The target is a bacterial HTH TetR-type domain-containing protein: MKKNVPERKEIIQAEYRKLMLAAAEKVIIRRGYGAATMDEIAREAEFSKATIYKYFNNKAELLLAIILQYVEEIRAKMAEIQQSALQPDLKLKKIIESILKIQSEKENISRLFILDKSLHDFLHRFFIATRKEDNRQFQQILKLFKSKREEINRLGCLVIKEGIEQGKFVKCAPETIIKYVGATVEGLLHARYWESHQFLPEEETEEIFKFIMEGIGRQSLQKGEHK

The starting design is an 84-residue minibinder: NREELEKKIEKLKKKIKELEKELKEVGEKIKKLKEKMKKKGDGGVTEEDFEEYERLWNQYFDLSNDLFWTEVKLYFAQAELRRL

The site includes the target's Met38, Lys49, Ala50, Tyr53, Lys54 and Asn57, along with a second region around Phe122, Arg125 and Phe138. The binder meets both mainly through its second helix. Every structure and every effect on binding described here is computed, not measured.

Step 1. What do D42P and F50Y do to the starting design?

Result: Predicted affinity is about unchanged, and neither is kept. Pro42 gives up the binder loop's salt bridge to target Lys54, while Tyr50 rests against target Lys49, Ala50 and Tyr53 as phenylalanine does.

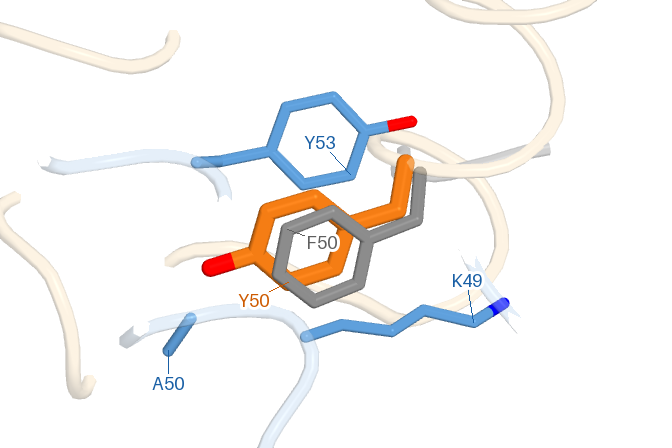
F50Y beside target Lys49, Ala50 and Tyr53, with the old side chain gray, the new one orange and target residues blue. The close-ups each come from a single predicted structure, whose polar contacts are dashed; the discussion ignores those that don't recur across predictions.

Step 2. How does Q59E, on the second helix, fare?

Result: It ranks about the same and is set aside. Neither side chain holds a lasting contact with the target, which may explain why the added charge matters little.

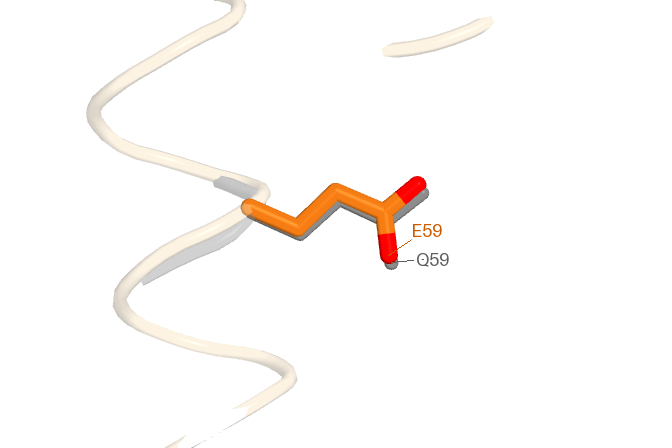
Q59E, with no target residue near enough to draw.

Step 3. What follows from pairing E47D with F61N?

Result: The pair is predicted to impair binding and is dropped. Binder Glu47 originally pairs with target Lys49, and binder Phe61 lies against target Asn58, Ala60, Phe122 and Phe138. The variant cannot be placed reliably, and neither mutation can be singled out.

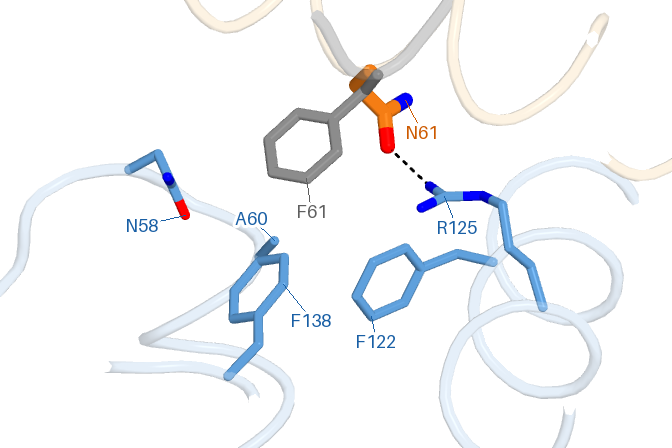
F61N among target Asn58, Ala60, Phe122, Arg125 and Phe138.

Step 4. What about F61I alone?

Result: This design ranks lower, so the start remains the best design so far. Its position on the target is uncertain, but hydrophobicity alone seems insufficient to replace the phenylalanine ring.

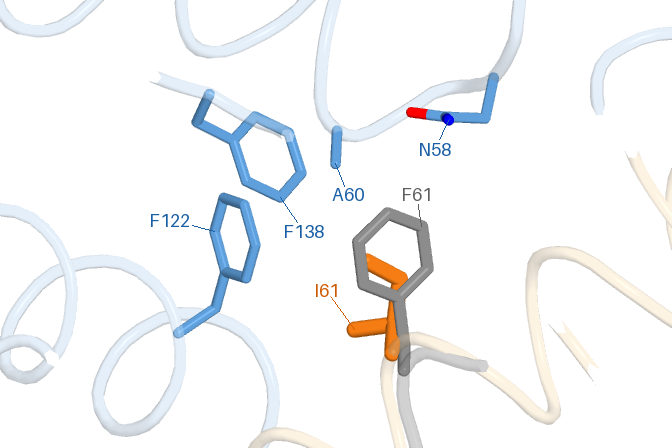
F61I with target Asn58, Ala60, Phe122 and Phe138.

Step 5. How do E51D and F68H affect the design?

Result: Predicted affinity increases, and both are carried forward. Binder Asp51 forms a salt bridge to target Lys49, where glutamate has no stable partner. Binder His68 stays against target Arg125 and exchanges contact with target Ala129 for a hydrogen bond to target His124. Either new polar interaction could account for the gain.

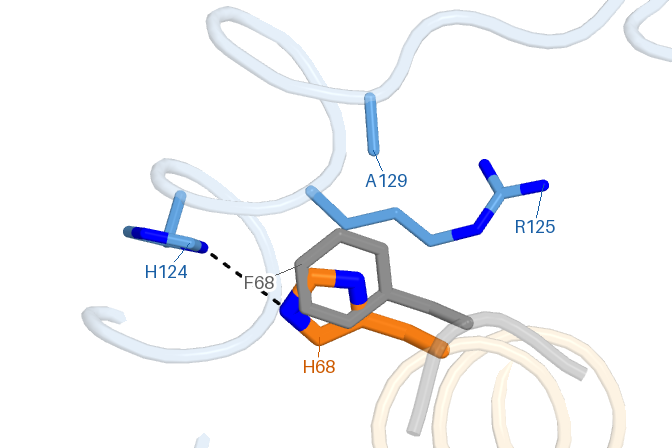
F68H near target His124, Arg125 and Ala129.

Step 6. What happens with E54Y?

Result: The variant is expected to be a much weaker binder and is discarded. Binder Glu54 sits against target Thr37 and Met38 and hydrogen-bonds to the latter's backbone. A bulky ring may not fit there, though no dependable complex is available to show it.

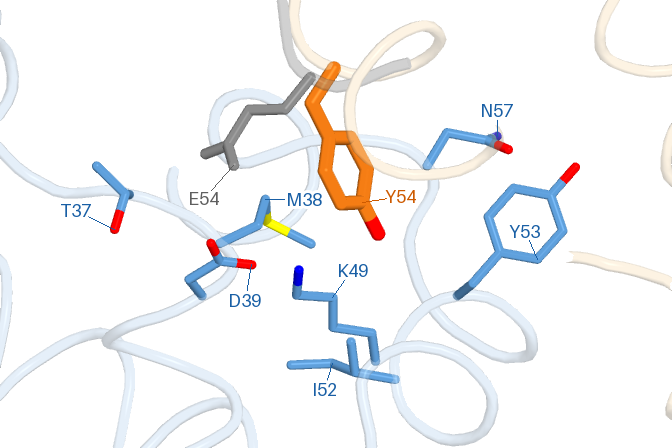
E54Y amid target residues including Thr37, Met38 and Tyr53.

Step 7. What is the effect of N65T?

Result: It is predicted to improve binding and joins the best design so far. Binder Asn65 only grazes target Asp121, whereas threonine settles against it, perhaps helped by its compact, branched shape. Binder Glu71 also gains a hydrogen bond to target Thr130.

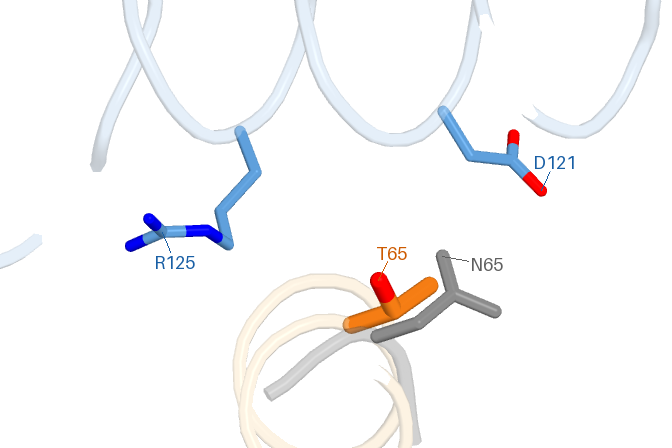
N65T beside target Asp121 and Arg125.

Step 8. How does the neighboring mutation S64V fare?

Result: Predicted affinity decreases sharply, so serine stays. Valine still touches target Arg125 but has no hydroxyl to hydrogen-bond with it. Binder Leu67 and Glu71 also lose interactions with target Arg131 and Thr130, respectively, suggesting that the disturbance spreads along the helix.

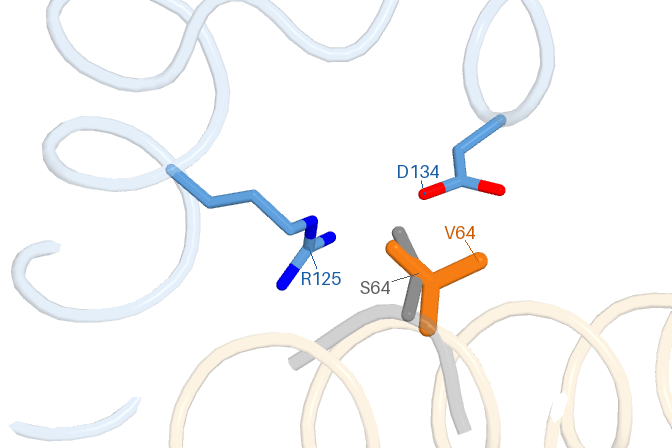
S64V with target Arg125 and Asp134.

Step 9. What do E47D and Y53W do together?

Result: The design ranks far lower and is dropped. The shorter binder Asp47 loses the salt bridge to target Lys49. Binder Trp53 still lies against target Tyr53 and Asn57, now bonding to the Asn57 backbone, while binder Lys34 loses its hydrogen bond to that residue. Either mutation may contribute.

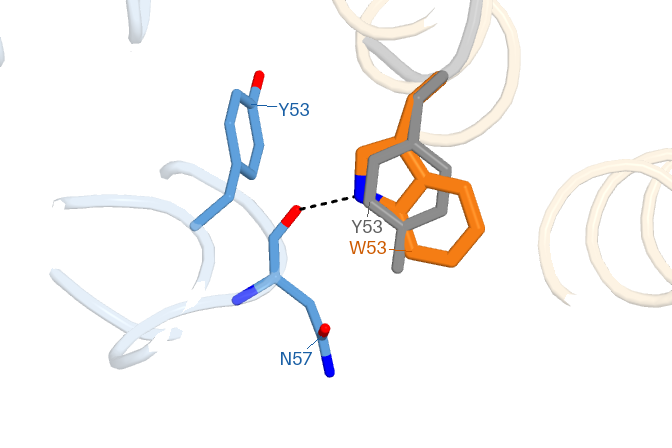
Binder mutation Y53W next to target Tyr53 and Asn57.

Step 10. What comes of exchanging aromatic rings with W57F?

Result: The mutation is predicted to impair binding greatly and is not kept. Binder Trp57 spans target Asn57, Asn58 and Phe138. The smaller ring plausibly covers too little of this surface, although the variant's placement is unresolved.

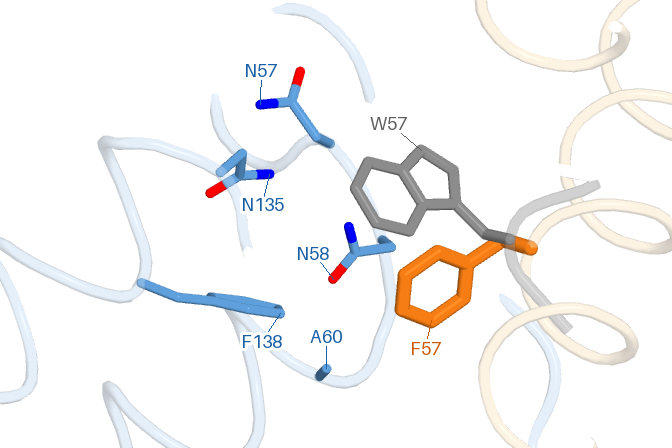
W57F among target residues including Asn57, Asn58 and Phe138.

Step 11. How does the combination E20D, E54Q and E71S compare?

Result: A much weaker binder is expected, and none is retained. On the binder's first helix, Asp20 keeps the salt bridge to target Arg131 but approaches the like-charged target Glu133. Binder Gln54 loses the backbone hydrogen bond to target Met38, and binder Ser71 lets go of target Thr130 and Arg131. These costs cannot be separated.

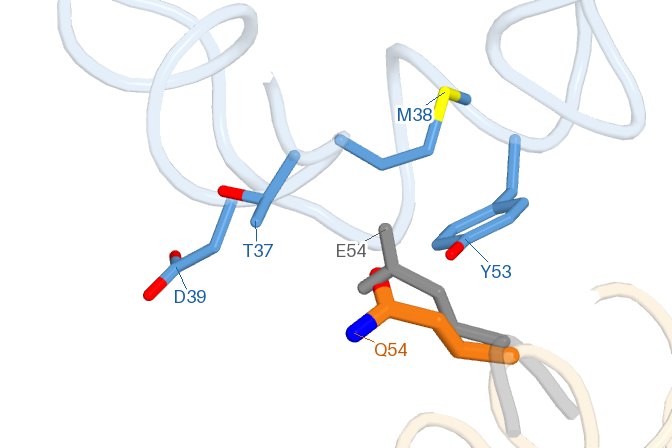
E54Q near target Thr37, Met38, Asp39 and Tyr53.

Step 12. What happens with K31A, F61N and E71D?

Result: The design ranks higher and becomes the best design so far. Binder position 31 has no persistent target contact before or after. Binder Asn61 trades the ring's packing for a hydrogen bond to target Arg125, and binder Asp71 keeps the polar links to target Thr130 and Arg131. F61N also appears in the lower-ranked step 3, so its effect may depend on its surroundings, or its companions may supply the gain.

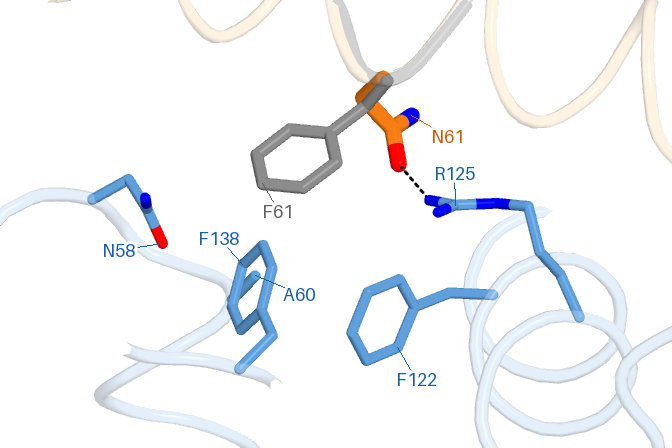
F61N with target Asn58, Ala60, Phe122, Arg125 and Phe138.

Step 13. What do E47D and F50Y do in this background?

Result: Predicted affinity holds roughly level, and neither is adopted. Binder Tyr50 preserves the ring's contacts. Binder Asp47 scarcely reaches target Lys49 but also escapes the nearby negative charge of target Asp39, which may offset the loss.

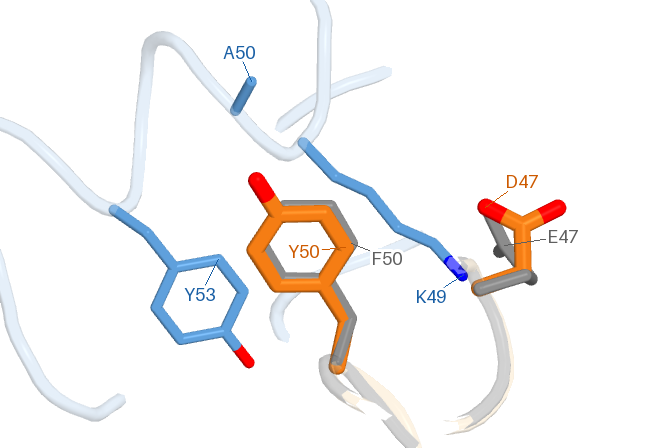
F50Y and E47D beside target Lys49, Ala50 and Tyr53.

Step 14. How do E20D, F50W and S64Y fare?

Result: They are predicted to impair binding and are left behind. Binder Asp20 and Trp50 keep their predecessors' partners, and binder Tyr64 touches target Arg131 as well as Arg125. The contacts do not explain the decline.

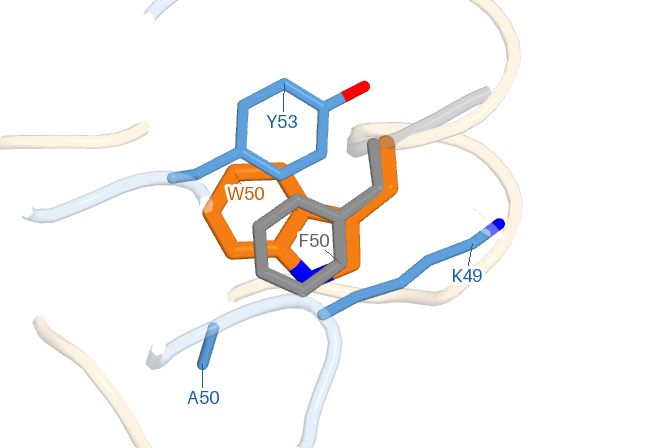
F50W with target Lys49, Ala50 and Tyr53.

Step 15. What follows from E20K, E47K and T65S?

Result: Predicted affinity decreases steeply, and the set is rejected. No trustworthy bound arrangement emerges. The lysines replace acids paired with target Arg131 and Lys49, so repulsion is a reasonable guess, though serine may also fit less well against target Asp121.

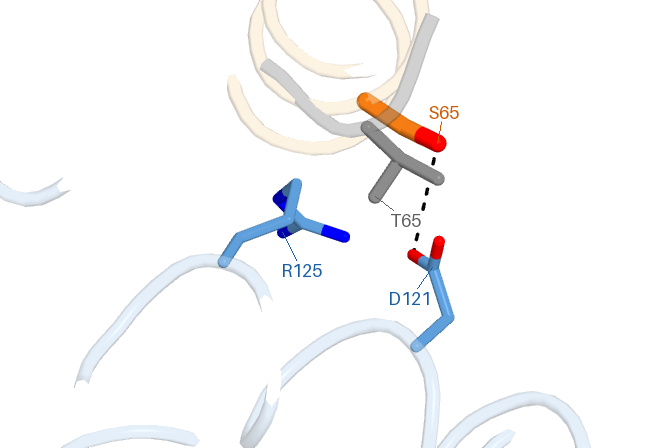
T65S near target Asp121 and Arg125.

Step 16. What does S64M do on its own?

Result: It ranks lower, and serine remains. Methionine maintains contact with target Arg125, but binder Asp71 loses its hold on target Thr130. The longer side chain may shift how the helix meets that target loop.

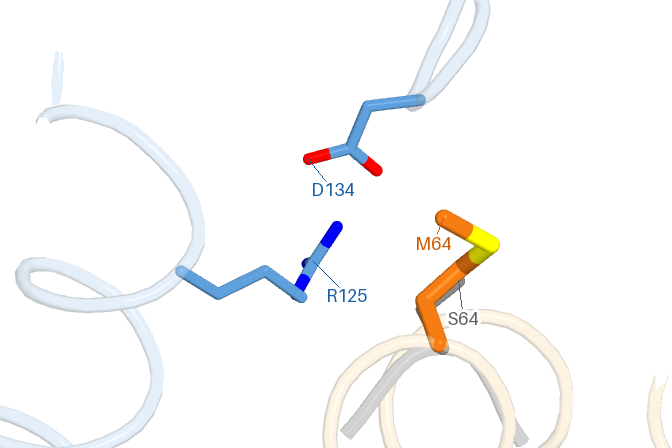
S64M beside target Arg125 and Asp134.

Step 17. What is the effect of E20K, S64R and T65M?

Result: This is expected to be a far weaker binder and is not kept. Binder Lys20 and Arg64 form salt bridges to target Glu133 and Asp134, respectively, but the lysine also faces the positive target Arg131. Binder Met65 contacts target Arg125 instead of Asp121, and binder Asn61 loses its hydrogen bond to that arginine. The new pairings apparently fail to compensate.

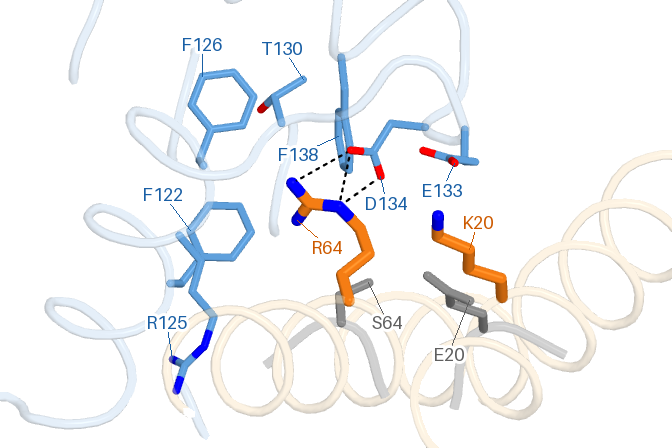
S64R and E20K amid target residues including Arg125, Glu133 and Asp134.

Step 18. How do F50I and T65V affect the design?

Result: It ranks much lower, and both are dropped. Binder Ile50 keeps the ring's neighbors, and binder Val65 touches target Asp121 and Arg125. Target Lys49 loses its salt bridge to binder Glu47 and gains one to binder Glu54. Removing the flat ring or the threonine hydroxyl could be responsible, but neither is tested alone.

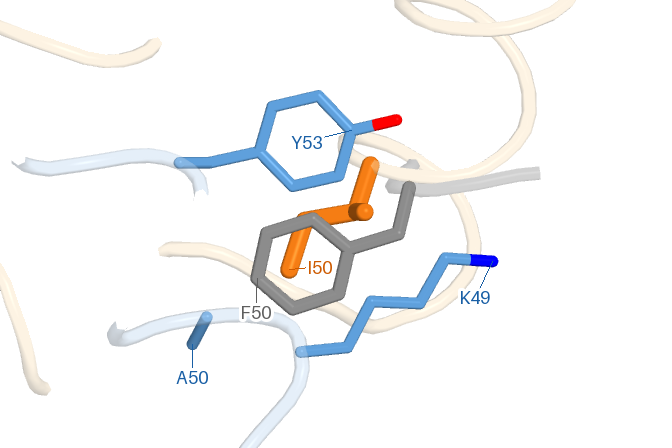
F50I next to target Lys49, Ala50 and Tyr53.

The best design overall comes from step 12 and carries K31A, E51D, F61N, N65T, F68H and E71D. It ranks far higher than the start, and its interface is predicted with confidence.

Its sequence is: NREELEKKIEKLKKKIKELEKELKEVGEKIAKLKEKMKKKGDGGVTEEDFDEYERLWNQYNDLSTDLHWTDVKLYFAQAELRRL

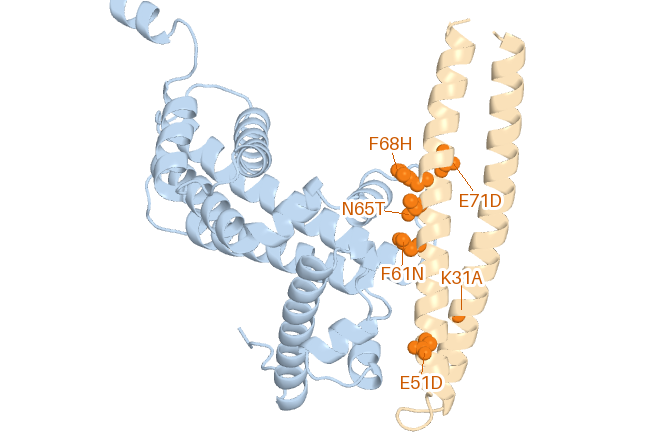
The final complex, with the target pale blue, the binder pale orange and side chains that differ from the start as orange spheres.

The predictions favor a binder with aromatic side chains at positions 50, 53 and 57, covering the target around Lys49, Tyr53 and Asn57. Binder position 57 prefers tryptophan to phenylalanine, while position 50 appears to accept phenylalanine or tyrosine. Beside these rings, the favored design places Glu54 at the backbone of target Met38, and acids at 47 and 51 near target Lys49, although the salt bridge from 47 seems dispensable.

Farther along, the predictions favor polar side chains: binder Asn61 and a small Ser64 at target Arg125, binder Thr65 at target Asp121, binder His68 at target His124, and binder acids at 20 and 71 around target Arg131. Among the retained mutations, only N65T has a predicted benefit shown in isolation. The predictions disfavor tyrosine at binder position 54, isoleucine at 61, and valine or methionine at 64. On the evidence of combined mutations, they also argue against placing positive charge opposite target Lys49 or Arg131.